# Shaping a nanobody against the DRBM domain of ribonuclease 3

The target is the DRBM domain of ribonuclease 3 from Nitrosomonas europaea: DSKTLLQEYLQSRKIALPEYSVLLAQGDPHAQVFHVECVIPGFGIRTRGEGTSRRRAEQEAARQAYELAIV

The starting binder is a 122-residue nanobody: QVQLQESGGGLVQPGGSLRLSCAASGFTDIPVSDSWVRQAPGEGREWVSSIEWDDGSPYYADSVKGRFTIARDNVKNTLYLLMDSLKSDDTAVYYCAKLVYSSSSGIYRRYWGQGTQVTVSS

Here is the predicted structure of the unmutated complex.
Amino acid sequence: DSKTLLQEYLQSRKIALPEYSVLLAQGDPHAQVFHVECVIPGFGIRTRGEGTSRRRAEQEAARQAYELAIV
Amino acid sequence: QVQLQESGGGLVQPGGSLRLSCAASGFTDIPVSDSWVRQAPGEGREWVSSIEWDDGSPYYADSVKGRFTIARDNVKNTLYLLMDSLKSDDTAVYYCAKLVYSSSSGIYRRYWGQGTQVTVSS
């Protein structure tokens, strides 16, 4: 998955691992939307993702961060 | 139309100093971070330094810590790289890059300049 791909890439480059934070969770307890931020300070990368769970939001944020990092 | 224009490169002796500039124009998306990346002949691109837009936190590759300083002038919309104690290993084309976020598309994009040559030679 995207979090694993990003972690492996950064480790291979000896760059600090991403930091994930929940920015916001909105909605009913059974239908929340999570907003998560992924930060890679050593590459100047900061992305955000949304999802129906914290894990899914983290995966989306990581996906965009990975695409930026490998360029 | 967005543009990034680097300047300030040149030929310098070992131990010398240079200041690179990167003027940004035409950006309307939300700024995220600015970066310097370099590419030596026959090598891949190497990240050099970044600065976060929101709090101004700088970051440096180990190879340049203590010698290079990144700075941003928000009034002039210009990114700088102050390079001191230059070595032959610093010879490269230096590119600035700007990471932005489009609230309308929900997408992060990184834009690159054309590069400026730095040559450190005795």
């Amino acid at each position: 998955d995207s979090k694993t791909l990003l972690q492996e890439y950064l480790q291979s480059r000896k760059i600090a691992l991403p930091e994930y934070s929940v920015l916001l969770a909105q909605g009913d307890p059974h239908a929340q939307v999570f907003h998560v931020e992924c930060v890679i300070p050593g590459f100047g990368i900061r992305t955000r993702g949304e999802g129906t769970s914290r894990r899914r939001a983290e995966q989306e944020a990581a996906r965009q961060a990975y695409e930026l990092a490998i360029v | 139309q967005v543009q990034l224009q680097e300047s300030g490169g040149g030929l310098v002796q070992p131990g010398g100093s240079l200041r690179l500039s990167c003027a940004a124009s035409g950006f309307t998306d939300i700024p995220v971070s600015d970066s310097w990346v370099r590419q030596a002949p026959g090598e891949g691109r190497e990240w050099v330094s970044s600065i976060e837009w929101d709090d101004g936190s700088p970051y440096y590759a180990d190879s340049v810590k203590g010698r290079f300083t990144i700075a941003r002038d928000n009034v002039k919309n210009t990114l700088y790289l102050l390079m001191d104690s230059l070595k032959s290993d610093d010879t490269a084309v230096y590119y600035c890059a700007k990471l932005v976020y489009s609230s309308s598309s929900g997408i992060y994009r990184r834009y690159w300049g054309q590069g400026t040559q730095v040559t450190v030679s005795s």

The site on the target spans strand residues Val39, Ile40 and Gly44 to Arg48, the loop from Pro41 to Phe43, helix residues Arg13, Gln64 and Leu68, and the terminal Val71. Numbering is sequential along each chain and follows no antibody scheme.

Every structure and every shift in binding here is a computer prediction, with nothing measured at the bench. Each round changes the best design so far, called the template, and is judged against it.

## p.Val32Met

The starting nanobody has no reliable placement on the target, so its Val32, in CDR1, has no contacts to cite. What does a longer, more flexible methionine do here?

It makes a poorer predicted binder, still without a settled position, so contacts cannot tell us why. The starting design remains the template.

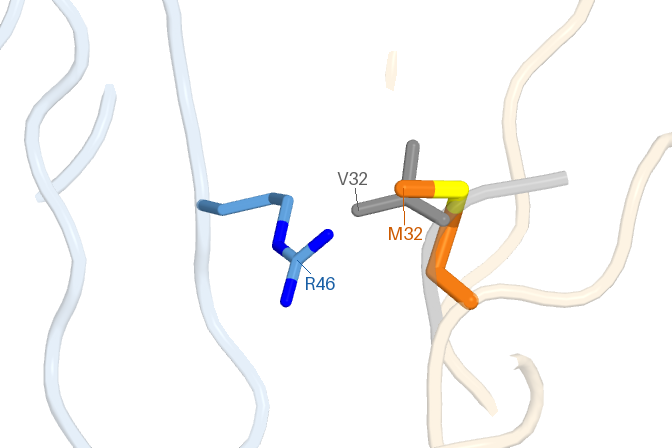
The change p.Val32Met is shown near target Arg46, with the old side chain gray, the new one orange and the target blue. In every panel, a dashed line is a polar contact in that particular model; the text goes by what most predictions agree on, which may be fewer bonds.

## p.Arg110Trp

Binder Arg110, in CDR3, likewise has no dependable partners. What if its charge gives way to tryptophan's broad ring?

The change is computed to be favorable, and this variant becomes the template. The nanobody now takes a definite position, with Trp110 lying against target Ile45, Leu68 and Val71 and hydrogen bonding to the Leu68 backbone. This nonpolar patch probably suits an indole, which can cover it while still donating a hydrogen bond.

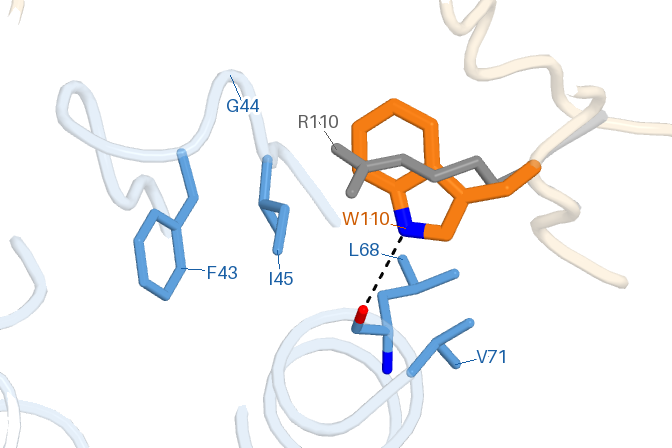
Here p.Arg110Trp appears with target Phe43, Gly44, Ile45, Leu68 and Val71.

## p.Asp54Glu

Binder Asp54, in CDR2, makes no consistent contact with the target. Does it matter if we keep the charge and add one carbon?

It does: the variant is expected to be a much weaker binder, and its placement becomes uncertain. The template's contacts do not explain this. Asp54 stays.

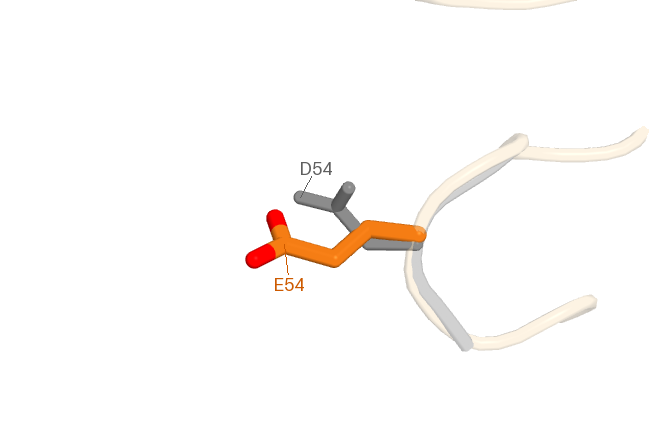
The p.Asp54Glu variant is laid onto the template's pose, with no target residue near enough to draw.

## p.Val32Ile

In the current template, binder Val32 rests against target Arg46. How does isoleucine, one carbon larger, compare?

It gives a better predicted binder and is carried forward. Ile32 touches the same arginine, so the gain may come from a snugger fit that preserves valine's branching near the backbone, a feature methionine lacks.

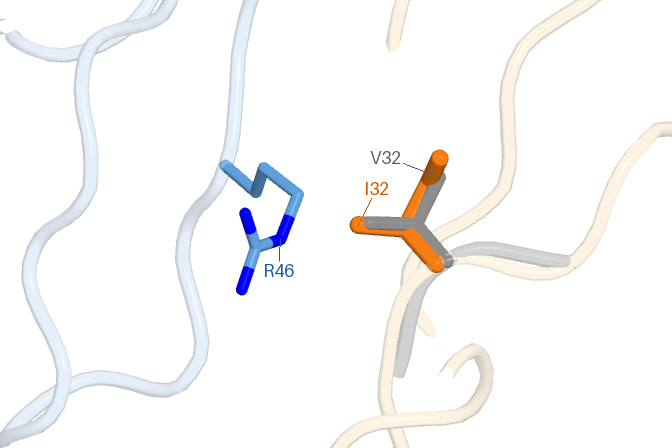
The change p.Val32Ile is drawn beside target Arg46.

## p.Tyr108Pro

Binder Tyr108, in CDR3, lies against target Thr47, Gln64 and Leu68 and hydrogen bonds to the Arg48 backbone. What happens with proline in its place?

Proline is predicted to destabilize the complex severely, leaving no trustworthy arrangement, and the template keeps tyrosine. The small ring probably cannot span the same surface, and it may also distort the loop.

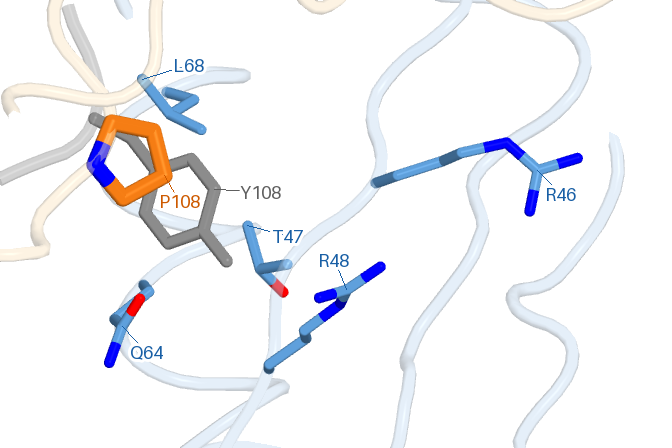
Target Arg46, Thr47, Arg48, Gln64 and Leu68 surround p.Tyr108Pro.

## p.Tyr108Leu

Can leucine, nonpolar and easier on the backbone, stand in for binder Tyr108 against target Thr47, Gln64 and Leu68?

The result is a far poorer predicted binder with no clear placement, and it is dropped. Proline's rigidity is thus unlikely to be the whole story, since both replacements lack tyrosine's reach, flat ring and hydroxyl.

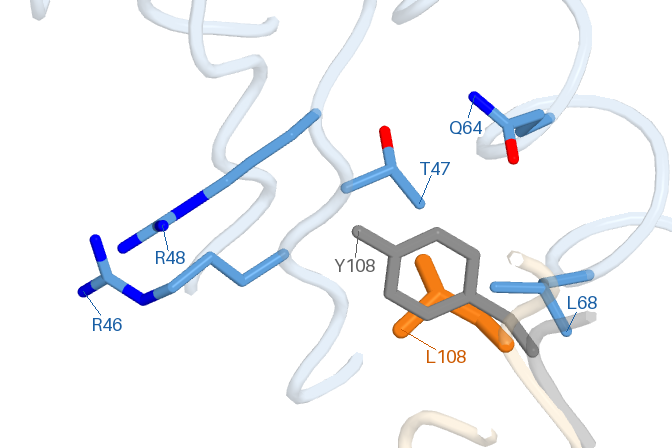
Overlaid on the template's pose, p.Tyr108Leu is shown with target Arg46 to Arg48, Gln64 and Leu68.

## p.Tyr59Trp

Binder Tyr59, in CDR2, leans on target Pro41. What does a larger aromatic ring bring?

Predicted binding is essentially unchanged, so the template stands. Trp59 still meets Pro41, while binder Ile32 loses its contact with target Arg46. Either ring seems able to cover the proline.

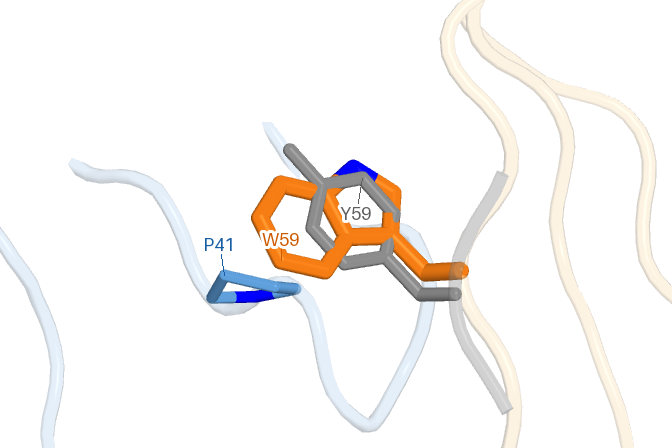
The change p.Tyr59Trp appears next to target Pro41.

## p.Trp110Asn

Binder Trp110 covers target Ile45, Leu68 and Val71 and bonds to the Leu68 backbone. How does asparagine, another hydrogen bond donor, fare?

It is computed to be highly unfavorable, and the nanobody loses its defined position. A donor without a broad nonpolar face is apparently not enough, and tryptophan stays.

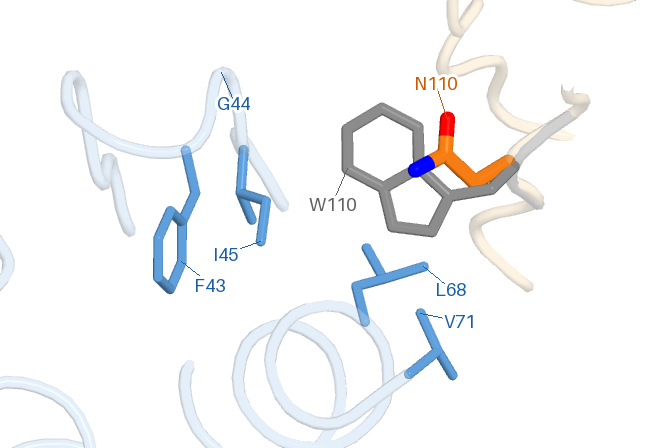
Set on the template's pose, p.Trp110Asn is seen with target residues including Ile45, Leu68 and Val71.

## p.Trp110Ser

What about a small serine where binder Trp110 meets those same nonpolar side chains?

This variant, too, is expected to be a much weaker binder and is set aside. No reliable complex emerges, plausibly because serine leaves most of the patch uncovered.

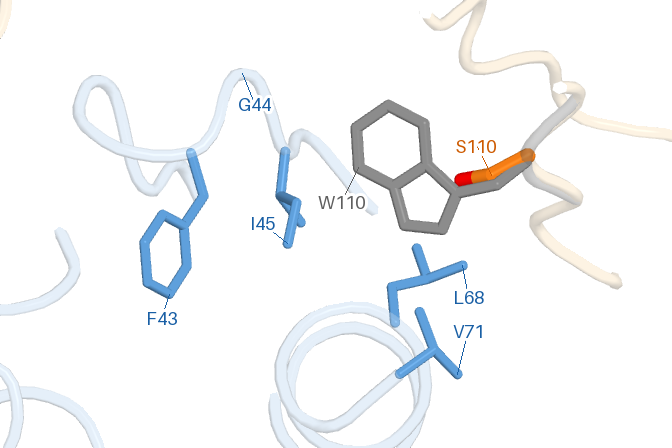
Target Phe43 to Ile45, Leu68 and Val71 frame p.Trp110Ser, superimposed on the template's pose.

## p.Ile32Tyr

Binder Ile32 touches target Arg46, and aromatic rings often stack against arginine. How does tyrosine do here?

It is predicted to destabilize the complex greatly, so isoleucine remains. With the placement now uncertain, we can only infer that the ring is too large or the wrong shape for this spot.

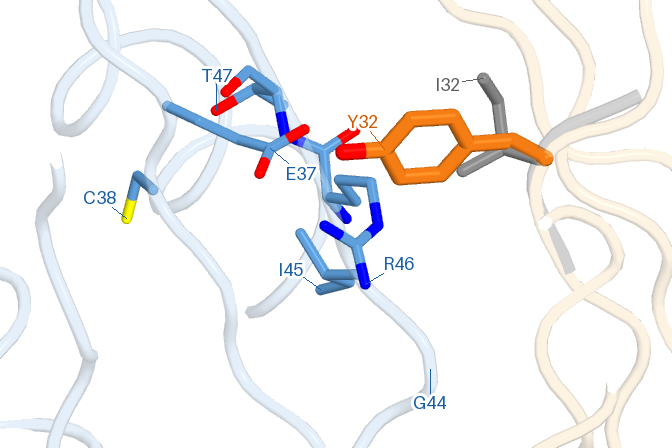
Laid onto the template's pose, p.Ile32Tyr is shown with target Glu37, Cys38 and Gly44 to Thr47.

## p.Ser33Ala

Binder Ser33, in CDR1, sits against target Gly44 and hydrogen bonds to its backbone. What follows when alanine removes just the hydroxyl?

We get a far poorer predicted binder that cannot be placed with confidence. The hydroxyl probably anchors CDR1 to the target's backbone, and the template retains it.

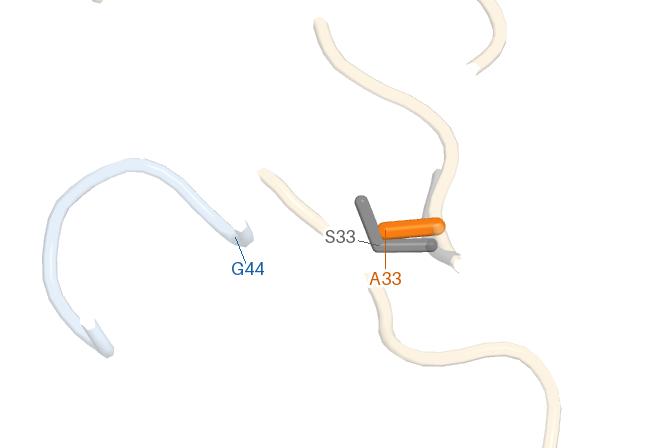
The change p.Ser33Ala is drawn with target Gly44.

## p.Trp110Ile

Binder Trp110's partners, target Ile45, Leu68 and Val71, are all aliphatic. Would an aliphatic isoleucine serve?

The change is computed to be strongly unfavorable, gives no dependable complex and is discarded. Hydrophobicity alone seems insufficient. Of the residues tried here, only tryptophan joins a wide nonpolar surface to a hydrogen bond donor.

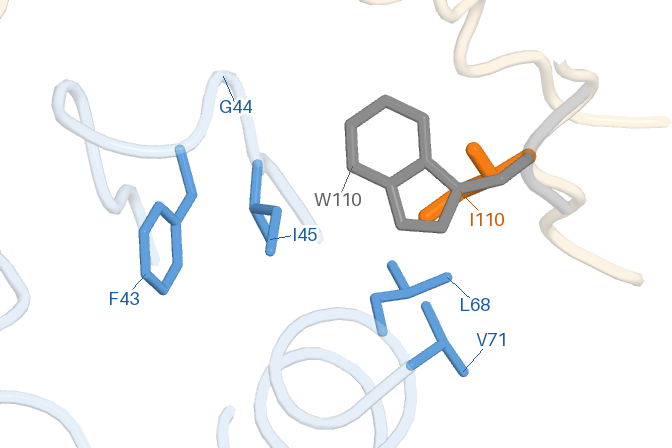
On the template's pose, p.Trp110Ile is overlaid near target Phe43 to Ile45, Leu68 and Val71.

## p.Ser33Gly

Suppose binder Ser33, which touches and bonds to target Gly44, becomes a flexible glycine. What then?

A much weaker binder is expected, again without a settled position, so serine stays. Glycine and alanine differ in flexibility but both lack the hydroxyl, which strengthens the case for that hydrogen bond.

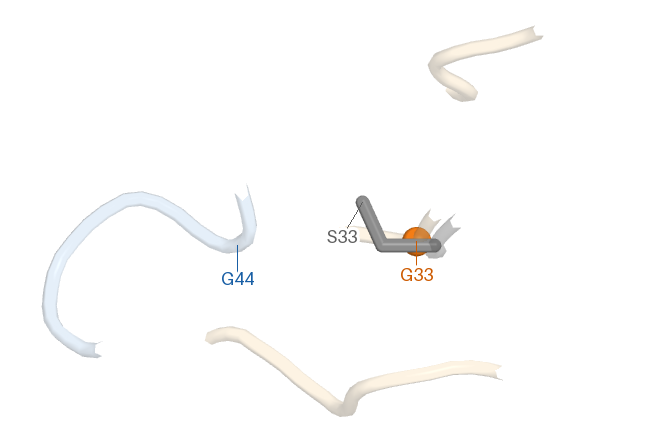
Target Gly44 is shown beside p.Ser33Gly.

## p.Ser50Phe

Binder Ser50, in CDR2, also hydrogen bonds to the backbone of target Gly44. What comes of trading it for phenylalanine?

The trade yields a poorer predicted binder and is not kept. Phe50 presses against target Gly42, Phe43 and Gly44, and its neighbors' contacts shift. Binder Trp47 leaves target Gly42 and gains a hydrogen bond to the Phe43 backbone, while binder Tyr59 moves from target Pro41 to Gly42. The new packing apparently fails to repay the lost serine bond and the rearrangement.

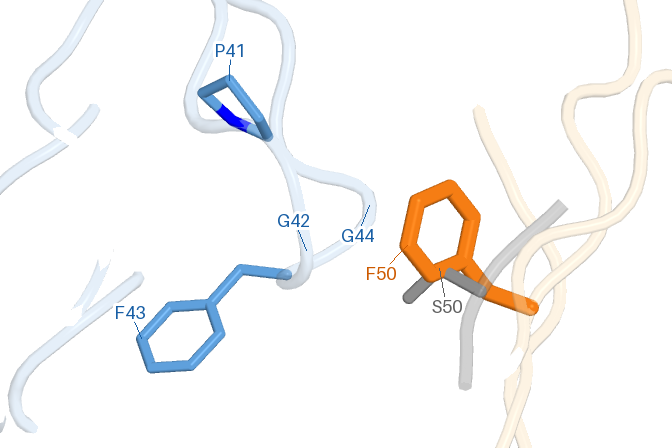
Here p.Ser50Phe appears with target Pro41, Gly42, Phe43 and Gly44.

## p.Tyr108Ser

Binder Tyr108 spans target Thr47, Gln64 and Leu68 and bonds to the Arg48 backbone. What if serine keeps a hydroxyl but omits the ring?

This is predicted to destabilize the complex sharply, and no clear placement survives. Tyrosine stays, its ring likely needed both to pack and to carry the hydroxyl far enough out.

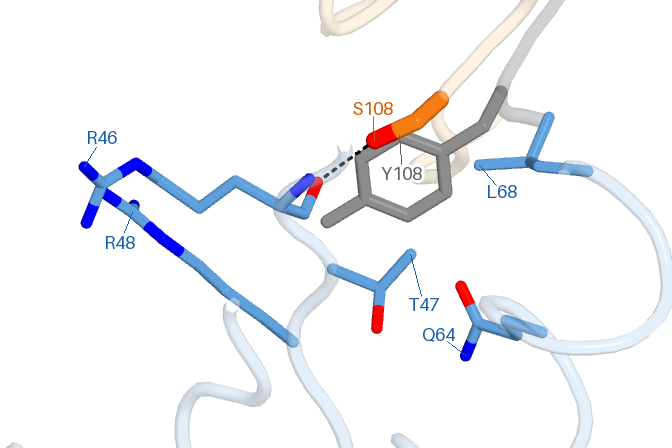
The change p.Tyr108Ser is shown among target Arg46 to Arg48, Gln64 and Leu68.

## p.Ile32His

Histidine offers a smaller ring than tyrosine. How does it do in place of binder Ile32, against target Arg46?

It is computed to be very unfavorable, with the nanobody's position in doubt, and the template is unchanged. Taken together, the variants at this position suggest a preference for a compact, branched, nonpolar side chain.

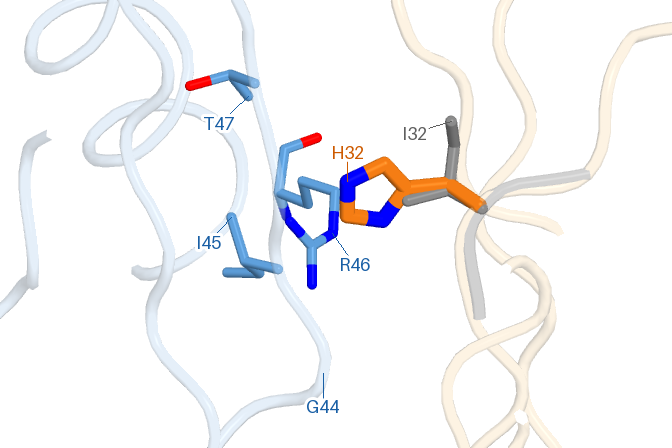
Superimposed on the template's pose, p.Ile32His is drawn with target Gly44, Ile45, Arg46 and Thr47.

## p.Glu52Phe

Binder Glu52, in CDR2, forms a salt bridge with target Arg46. What happens when an uncharged phenylalanine replaces it?

The variant is a far better predicted binder and becomes the template. Phe52 nestles against target Val39, Pro41, Gly44, Ile45 and Arg46. Binder Trp47 gains a hydrogen bond to the backbone of target Phe43, and binder Tyr59 adds a contact with target Gly42.

Covering this largely nonpolar surface is probably worth more than the salt bridge. Phenylalanine at position 50 brings the same neighboring gains, but here they come without the accompanying losses.

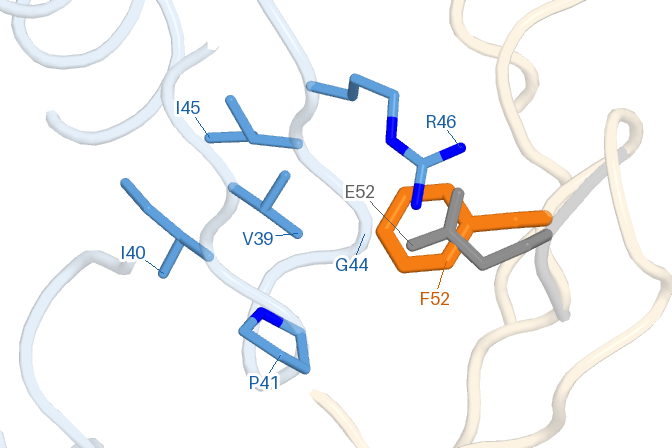
Target Val39, Ile40, Pro41, Gly44, Ile45 and Arg46 surround p.Glu52Phe.

## What this target wants from a binder

The best design carries p.Val32Ile, p.Glu52Phe and p.Arg110Trp, and is expected to be a far stronger binder than the starting nanobody.

Its sequence is: QVQLQESGGGLVQPGGSLRLSCAASGFTDIPISDSWVRQAPGEGREWVSSIFWDDGSPYYADSVKGRFTIARDNVKNTLYLLMDSLKSDDTAVYYCAKLVYSSSSGIYRWYWGQGTQVTVSS

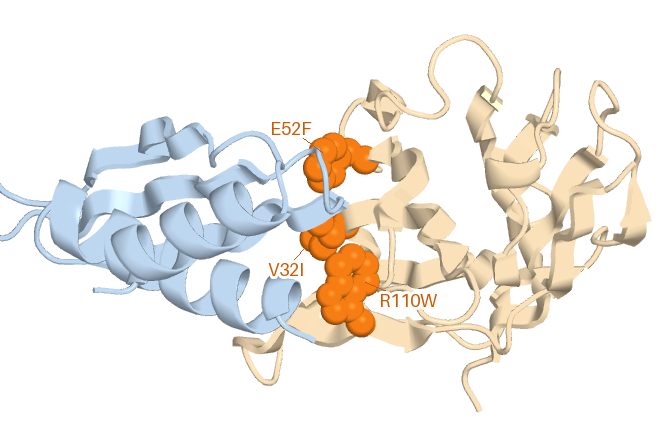
The whole final complex shows the target in pale blue and the binder in pale orange, with side chains that differ from the start as orange spheres.

The predictions favor aromatic side chains at three binder positions. Phe52 covers the target around Val39 and Pro41. Tyr108 lies across target Thr47, Gln64 and Leu68 and bonds to the Arg48 backbone. Trp110, in the final model, rests on target Ile45 and bonds to the Leu68 backbone. Near target Gly44, the preference is for small hydrogen bonding serines at binder positions 33 and 50, while position 32 does best with isoleucine against target Arg46.

Other binder residues complete the modelled interface. Asp54 forms a salt bridge with target Arg46, and Leu99 touches target Leu68. Tyr59, where tryptophan does about as well, meets target Pro41 and Gly42. From the framework, Trp47 lies on target Gly42 and Phe43, and Arg45 makes hydrogen bonds with target Arg13 and Val71.

The predictions argue against shrinking the binder's aromatics at 108 and 110, removing the hydroxyl at 33, putting rings at 32 or 50, or lengthening Asp54. Overall, they favor broad rings over the target's nonpolar patches, with hydrogen bonds to its exposed backbone alongside.